# Fitting an Antibody to a Bacterial Ester Cyclase

The target is an ester cyclase from Mycolicibacterium fortuitum, and the chain shown may be one domain of it. The binder is an antibody Fv with one heavy and one light variable domain.

Target sequence: MPPKVVDWMSSFMRAFPDMQHRPFQILADDDQAAFLIEITGNHTGSLALSDGNVLPPTGRALKLTISEFWKFTEGKVSEYRVIYDRIEFLAQIGIDAVPAAQ

Starting design, heavy then light: VH: QVQLVQSGAEVKKPGSSVKVSCKASGGNFRQSFISWVRQAPGQGLEWMGWILPLGSLTNYAQKFQGRVIITADESSNTAYMELNSLKSEDTAVYYCAKIDLNYYPDGSKPPEYGLTIWGQGTMVTVSS VL: DIVLTQTPLSLPVSLGDQASISCRSSQSLLFFFFFFFFHWYLQKPGQSPKLLIYKVSNRASGVPDRFSGSGSGTDFTLKISRVEAEDLGVYFCSQVSHEQLITFGAGTKLELK

Here is the predicted structure of the unmutated complex.
């Protein structure tokens, strides 16, 4: 995986060590699968932000829907994509990610 | 109750093929990942691959790529593992096992993402 | 190619002992993606393996609270606070890689002295 993706994943996992994944919709075609997954967890670890700052644990609960798309080639998973609403994520942990147009 | 029942023991000659069946009862066969895991006598567990029946999507371990074919028949809720070009080293118990993603549909507990349901195993002996 | 190294391979105990089994991964394990998890299985003589601990530290249904799992990154541990006769057998650690491939450790046989 790209190093940037690994760094982000590591920070997220440290921030939410109790994270759970609950798939609630699975679709497939002959060379692809798509998943809707509910992610739950509590913000009990430090979260590294992209500006280099560290957000201390807030104790806030997370309940987020993510989507995953897997592509299969010659009996192997050849592509993997994760899509989620970053603004909703940040809002749930108490960060106002929507630029102020006040 | 979710169960996986496998076909009976087989004795094979080197160079031949074996096809082991795994019939599921209960649960959601189409949307379950079904793995095949083997265990040589006195040895540990070795994962061979899995299938998602919904799209007949497969993922194989590199060691078995080109020799193993995993298929599923939704009409009979049965998965199959075929291993070709058998050698004496392929003597093992072959297990099917599945991940139960929707064990708690009311959301009361998260899914157990490990291989939660195992078949009884099928002994395959390869000898001349 | 993720290799899981279990130690010890054989663990002789007396009933009532504490027991600890280690599993070390050749690469740091990432648990964000849907299938990227670390698990423990127990196989009793003559039986199929059974899930014991899933996602590092969660006990599977019916597993008594004397079993606990911990770890992160490359180092994972299974502990039994007080060994009972029904706990004897072979313990396997397992992981799912980011390529969605499953590997197992070689196993640790928990047996009476």
């Amino acid at each position: 995986m790209p190093p940037k993706v690994v760094d982000w994943m590591s920070s997220f996992m440290r921030a939410f060590p109790d994270m759970q994944h609950r798939p609630f919709q699975i679709l497939a075609d002959d060379d692809q699968a798509a998943f809707l997954i509910e992610i739950t967890g509590n913000h009990t670890g430090s979260l590294a932000l992209s500006d280099g700052n560290v957000l201390p644990p807030t104790g806030r609960a997370l309940k987020l829907t993510i989507s995953e798309f897997w592509k299969f080639t010659e009996g192997k998973v050849s592509e993997y994509r994760v899509i989620y609403d970053r603004i909703e994520f940040l809002a749930q942990i108490g960060i106002d990610a929507v630029p102020a147009a006040q | 109750q979710v169960q996986l029942v496998q076909s009976g023991a087989e004795v094979k000659k080197p160079g031949s093929s074996v096809k082991v069946s795994c019939k599921a009862s209960g649960g959601n066969f189409r949307q379950s990942f079904i793995s095949w895991v083997r265990q040589a006598p006195g040895q540990g567990l070795e994962w061979m691959g899995w299938i998602l029946p919904l799209g007949s999507l497969t993922n194989y371990a590199q060691k078995f790529q080109g020799r193993v074919i995993i298929t599923a028949d939704e009409s009979s809720n049965t998965a199959y593992m075929e291993l070709n070009s058998l050698k004496s080293e392929d003597t093992a118990v072959y297990y099917c096992a599945k991940i139960d993603l929707n064990y708690y549909p009311d959301g009361s507990k998260p899914p157990e993402y490990g291989l939660t349901i195992w078949g009884q195993g099928t002994m395959v002996t390869v000898s001349s | 190619d993720i290799v899981l190294t279990q130690t010890p391979l054989s663990l002789p105990v007396s009933l009532g002992d504490q027991a600890s089994i280690s599993c070390r991964s050749s690469q740091s394990l990432l648990f964000f993606f849907f299938f990227f998890f670390f698990h423990w299985y127990l196989q009793k003589p003559g039986q199929s393996p059974k899930l014991l601990i899933y996602k590092v530290s969660n006990r599977a249904s019916g597993v008594p609270d004397r079993f606990s799992g911990s770890g992160s990154g490359t180092d994972f541990t299974l502990k039994i606070s007080r060994v009972e006769a029904e706990d004897l057998g072979v313990y396997f650690c397992s992981q799912v890689s980011h390529e969605q491939l499953i590997t197992f450790g070689a196993g640790t046989k928990l047996e009476l002295k």

No laboratory measurements enter here: structures and binding effects alike are computed. Antibody residues are numbered sequentially along each chain.

The target site joins a helix, bearing Trp8, Met9, Phe12 and Met13, to strands lined with Phe35, Trp70, Phe72 and Tyr80. Its surface is largely greasy and aromatic, with charges at Arg22, Asp30, Asp31, Glu68 and Lys76. In the starting model the heavy chain runs along target residues 20 to 33 and reaches Lys76. The light chain offers a run of Phe residues to the helix and the neighboring strands. Both chains touch Trp70.

Each mutant is compared with the reference, the best design so far, and its edits are carried forward only if it is predicted to bind better.

## 1. Heavy Leu52Ile/light Phe33Leu/light Asn58Lys

Within the binder, the heavy Leu52Ile/light Phe33Leu/light Asn58Lys change is predicted not to alter its affinity for the target appreciably. The reference stays. Light Phe33 packs against target Met1, Met9, Tyr80 and Val82; Leu33 keeps only Val82, though its backbone gains a hydrogen bond to His21. Heavy residue 52 and light residue 58 make only slight contacts before and after. Perhaps the new hydrogen bond offsets the smaller side chain.

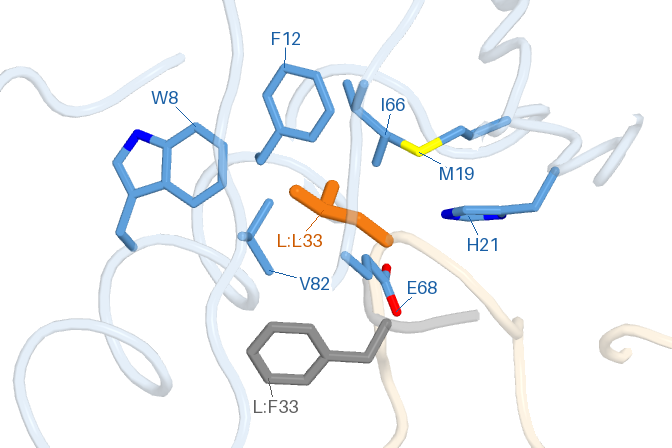
Light Phe33Leu, with the old side chain in gray, the new one in orange and target residues, including His21, Glu68 and Val82, in blue. In every panel, a dashed line is a polar contact in that particular model; the discussion ignores those that don't recur across predictions.

## 2. Light Leu30Phe/light Gln100Phe

Here's the takeaway for light Leu30Phe/light Gln100Phe: predicted binding improves, and the mutant becomes the reference. Leu30 rests on target Met9, whereas Phe30 rests on Ser10. Gln100 already lies against Trp70 and Val77; Phe100 keeps both and adds Phe72 and Tyr80. The pair's larger nonpolar surface may contribute, but the edits arrive together, so neither earns the credit alone.

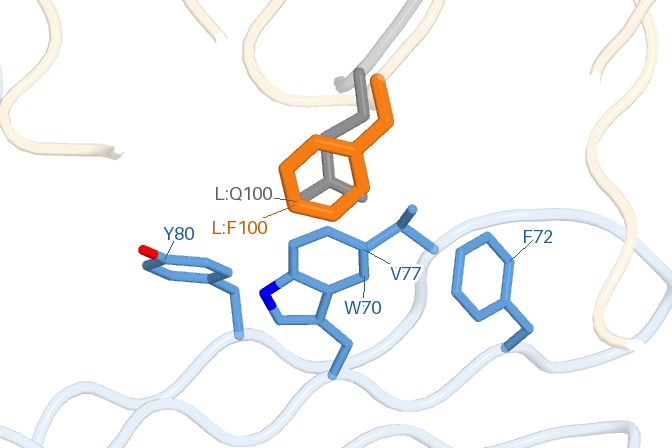
Light Gln100Phe beside target Trp70, Phe72, Val77 and Tyr80.

## 3. Heavy Gln31Glu/heavy Thr58Val/light His98Arg

For the heavy Gln31Glu/heavy Thr58Val/light His98Arg variant, the predicted strength of binding grows, and this mutant is the new reference. Residue 31 stays against target Ile26 as either Gln or Glu. Thr58 only grazes Phe72, while Val58 settles on Gly75. His98 has no lasting contact, and Arg98 comes just within reach of Met1 and Val6. Nearby, the side chain of heavy Asn59 gains a hydrogen bond to the backbone of Val77. Which edit matters most cannot be told.

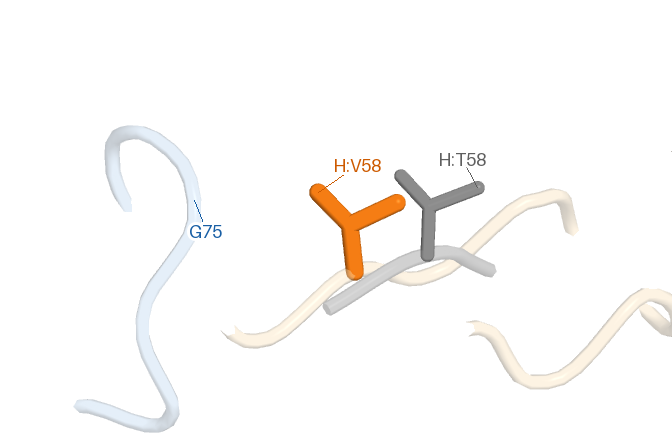
Heavy Thr58Val beside target Gly75.

## 4. Heavy Leu57Pro/light Phe32Leu

The model suggests that heavy Leu57Pro/light Phe32Leu leaves affinity for the target about where it was, so the reference is kept. Heavy Leu57 covers target Asp30, Asp31, Ala33 and Phe72; Pro57 holds on to Asp30 and Phe72 only. Light Phe32 packs on Met1 and has a backbone hydrogen bond to Tyr80, whereas Leu32 packs on Met9 instead. New contacts elsewhere, including heavy Tyr103 against Arg22, may make up for the losses.

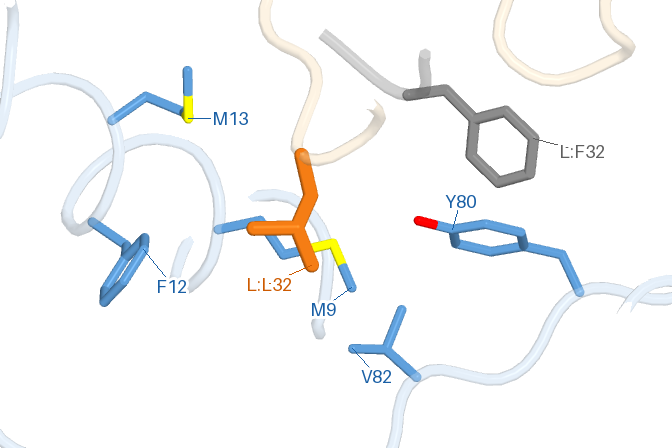
Light Phe32Leu, with the old binder laid onto the new pose, near target Met9, Phe12, Met13, Tyr80 and Val82.

## 5. Heavy Thr116Pro

Note: heavy Thr116Pro is expected to strengthen the complex with the target, and it enters the reference. Neither Thr116 nor Pro116 has a steady contact with the target. The visible change is elsewhere in the same loop, CDR-H3: the side chain of heavy Asn102 now hydrogen-bonds to the backbone of target Phe24 and packs on it, while Tyr103 lets go of that residue. Pro is more rigid than Thr, so the edit may act through the loop's shape, though the contacts cannot prove it.

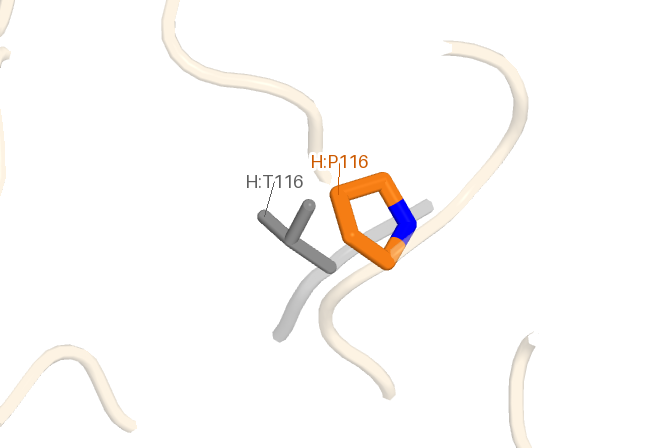
Heavy Thr116Pro, with no target residue close enough to be drawn.

## 6. Heavy Leu101Asp/heavy Pro110Ala

Comment attached to heavy Leu101Asp/heavy Pro110Ala: it seems to hurt predicted binding badly, and the reference stands. In the reference, Leu101 packs on target Ile26 and Pro110 lightly touches Gln20 and Arg22. The model cannot place this mutant reliably, so its new contacts cannot be read. Asp101 puts a negative charge where a greasy side chain met another, a likely part of the damage, though the edits are not separated.

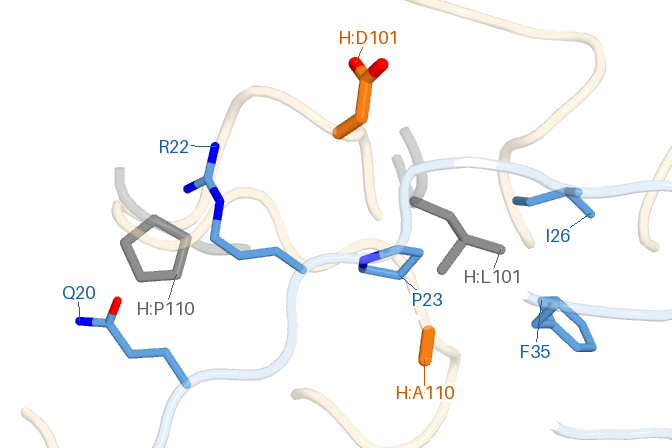
Heavy Pro110Ala and Leu101Asp, with the mutant laid onto the earlier design's pose, near target Gln20, Arg22, Pro23, Ile26 and Phe35.

## 7. Light Phe100Gln

Within the binder, the light Phe100Gln change is predicted to leave its affinity for the target essentially unaltered; the reference keeps Phe100. This edit restores the starting residue, and it stands alone. Phe100 packs on target Trp70, Val77 and Tyr80, and Gln100 gives up only Tyr80. That extra aromatic contact therefore appears to add little here, since Gln still covers the other two residues.

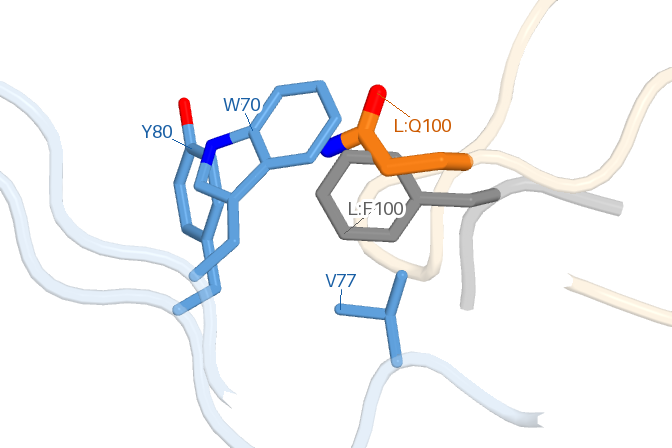
Light Phe100Gln beside target Trp70, Val77 and Tyr80.

## 8. Heavy Tyr104Phe

Here's the takeaway for heavy Tyr104Phe: predicted binding holds steady, and the reference is unchanged. Tyr104 lies on target Arg22, and its side chain hydrogen-bonds to the backbone of Pro23. Phe104 lacks the hydroxyl and loses that bond, but its ring stays on Arg22. The retained ring contact probably matters more than the lost bond.

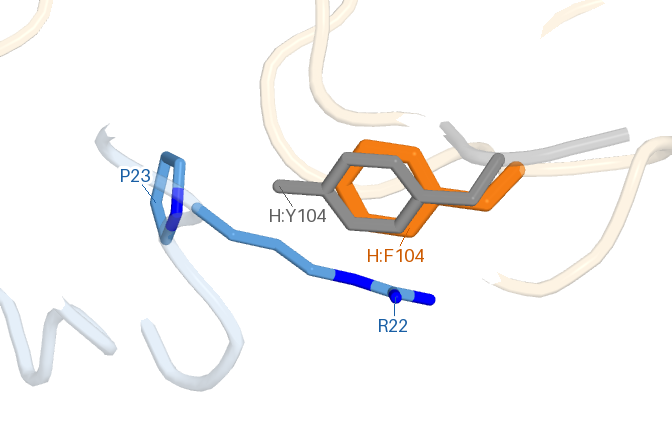
Heavy Tyr104Phe beside target Arg22 and Pro23.

## 9. Heavy Pro110Ile

For the heavy Pro110Ile variant, the predicted strength of binding persists, so Pro110 remains in the reference. Pro110 makes light contact with target Gln20 and Arg22, and Ile110 packs more fully on both. The fuller contact brings no clear gain, perhaps because a greasy side chain has little to offer two polar ones.

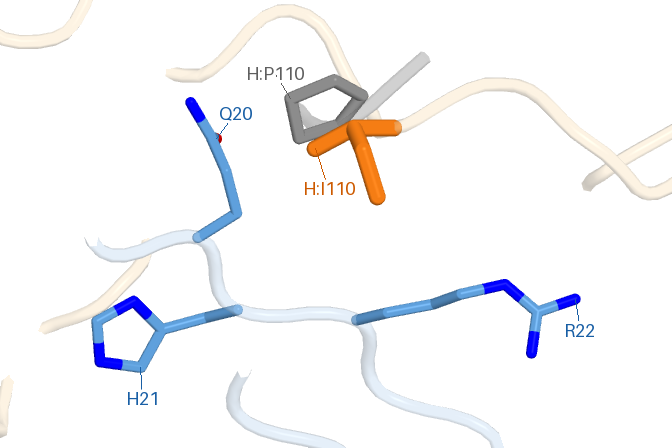
Heavy Pro110Ile beside target Gln20, His21 and Arg22.

## 10. Heavy Leu57Phe/light Phe33Leu/light Lys55Met

The model suggests that heavy Leu57Phe/light Phe33Leu/light Lys55Met leaves affinity for the target lower than before; the reference holds. Phe57 retains every contact of Leu57, from target Asp30 to Ala33 and Phe72, and adds Ala28. Light residue 33 touches the target only lightly either way. The clearer loss is at light residue 55, where the Lys side chain hydrogen-bonds to the backbone of Met19 and Met cannot. That may explain part of the drop, but the three edits are not tested apart.

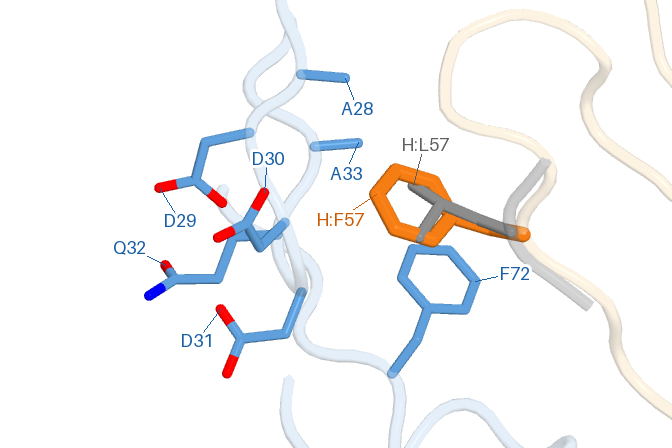
Heavy Leu57Phe near target Ala28, Asp29, Asp30, Asp31, Gln32, Ala33 and Phe72.

## 11. Heavy Asn102Arg/light Phe33Trp/light Phe34Tyr

Note: heavy Asn102Arg/light Phe33Trp/light Phe34Tyr is expected to leave the complex with the target about unchanged, and the reference stays. Arg102 keeps both the hydrogen bond to the backbone of target Phe24 and the packing on it. Trp33 gains a hydrogen bond to Glu68 and packs on Trp70. Phe34, which sits among His21, Pro23, Phe35, Ile37 and Trp70, loses all steady contact as Tyr. The gains at residue 33 may balance the losses at 34.

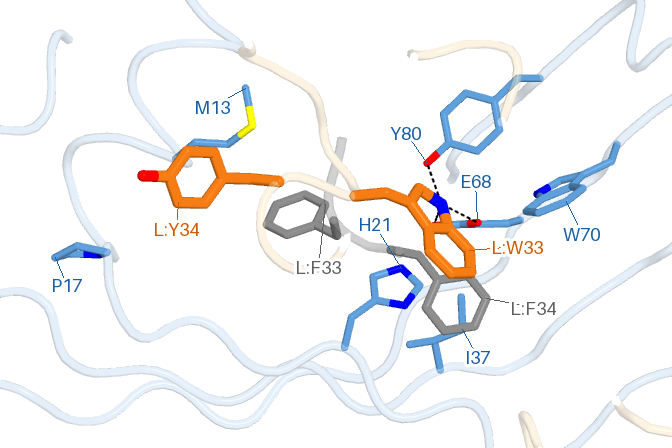
Light Phe33Trp and Phe34Tyr, with the old binder laid onto the new pose, near target residues including His21, Ile37, Glu68 and Trp70.

## 12. Heavy Ser108Asp/light Phe37Gly/light Leu101Asn

Comment attached to heavy Ser108Asp/light Phe37Gly/light Leu101Asn: it seems to help predicted binding, and the mutant becomes the reference. Ser108 has no steady contact; Asp108 forms a salt bridge with target Arg22, packs on it and adds a backbone hydrogen bond. Gly37 abandons the packing of Phe37 on Met13 and His21, and light residue 101 is idle before and after. Opposite charges meeting at Arg22 are the likeliest source of the gain, though no mutant isolates them.

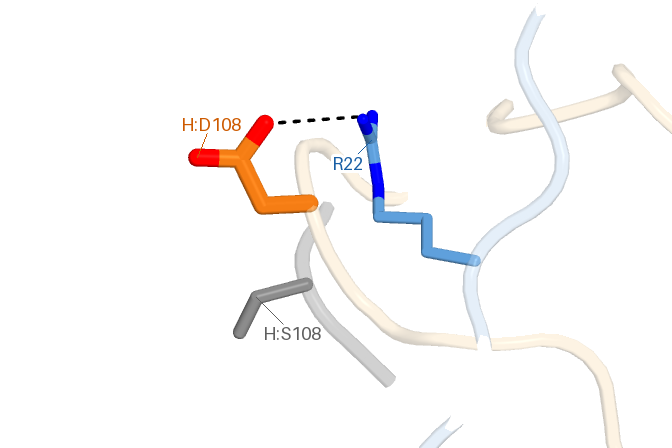
Heavy Ser108Asp beside target Arg22.

## 13. Heavy Asn102Ser/light Phe33Leu/light Phe100Gly

Within the binder, the heavy Asn102Ser/light Phe33Leu/light Phe100Gly change is predicted to decrease its affinity for the target, so the reference stands. Ser102 loses the hydrogen bond and packing at target Phe24. Leu33 gives up firm contacts with Met1, Met9, Glu68, Tyr80, Arg81 and Val82, and Gly100 drops Trp70, Val77 and Tyr80. Three smaller side chains leave much less contact, which probably accounts for the decline, but their shares are unknown.

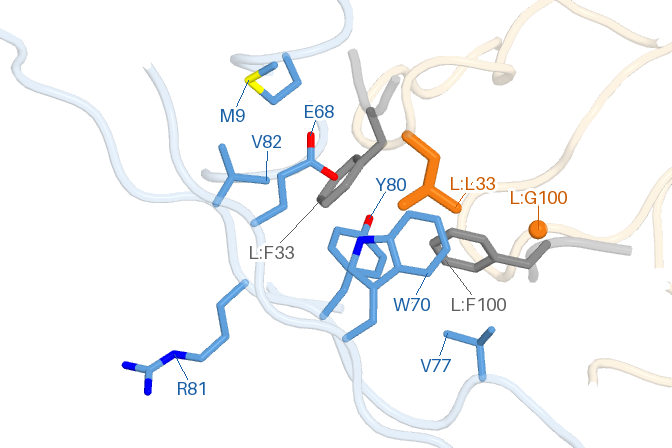
Light Phe33Leu and Phe100Gly near target Met9, Glu68, Trp70, Val77, Tyr80, Arg81 and Val82.

## 14. Heavy Leu57Tyr/light Phe34Tyr/light Phe35Val

Here's the takeaway for heavy Leu57Tyr/light Phe34Tyr/light Phe35Val: predicted binding deteriorates sharply, and the reference is retained. There, Leu57 packs between target Asp30 and Ala33 and on Phe72, Phe34 fills a pocket around His21, Phe35 and Trp70, and Phe35 of the light chain also meets Trp70. No reliable placement emerges for the mutant, so contacts cannot show which edit is to blame. Extra bulk at heavy residue 57 is one possible cause.

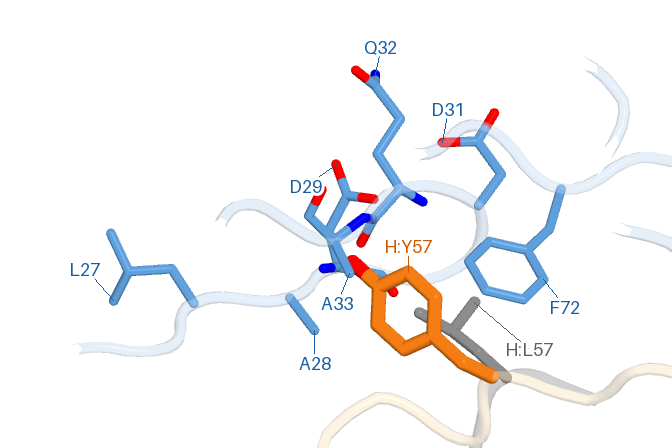
Heavy Leu57Tyr, with the mutant laid onto the earlier design's pose, near target Leu27, Ala28, Asp29, Asp31, Gln32, Ala33 and Phe72.

## The final design

The best design overall is the mutant from trial 12, which carries the edits of trials 2, 3, 5 and 12 and is predicted to bind far better than the start.

Final design, heavy then light: VH: QVQLVQSGAEVKKPGSSVKVSCKASGGNFRESFISWVRQAPGQGLEWMGWILPLGSLVNYAQKFQGRVIITADESSNTAYMELNSLKSEDTAVYYCAKIDLNYYPDGDKPPEYGLPIWGQGTMVTVSS VL: DIVLTQTPLSLPVSLGDQASISCRSSQSLFFFFFFFGFHWYLQKPGQSPKLLIYKVSNRASGVPDRFSGSGSGTDFTLKISRVEAEDLGVYFCSQVSREFNITFGAGTKLELK

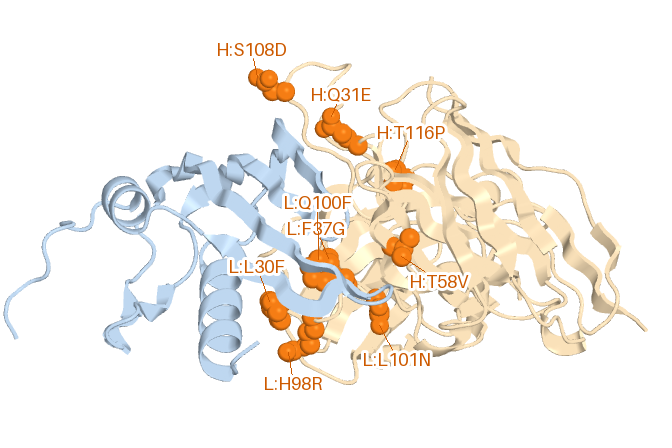
The whole final complex, with the target in pale blue, the binder in pale orange and the side chains that differ from the start as orange spheres.

## What this target wants from a binder

The predictions favor a greasy, aromatic light chain against the target's helix and strands. Phe at light residues 32, 33 and 34 makes broad contact, yet replacements there are sometimes tolerated in combination, so no single ring is proven essential. Light residue 100 accepts Phe or Gln; Gly appears only in a weaker combination.

On the heavy chain, they favor a nonpolar residue at 101, facing Ile26, and caution against Asp there. Residue 102 suits Asn, or possibly Arg, either of which can hold the backbone of Phe24. At 104 an aromatic ring on Arg22 seems sufficient, with or without a hydroxyl. An acidic residue at 108 is a promising partner for Arg22. At 57, Leu is the safest choice: Pro appears tolerated, while Phe and Tyr occur only in weaker mutants. Pro at 116 is favored on its own evidence, despite touching nothing.

What to avoid, on these predictions, is charge buried against greasy target residues, and several contact-making side chains trimmed at once. More contact alone is no guarantee of a gain, as heavy Pro110Ile shows.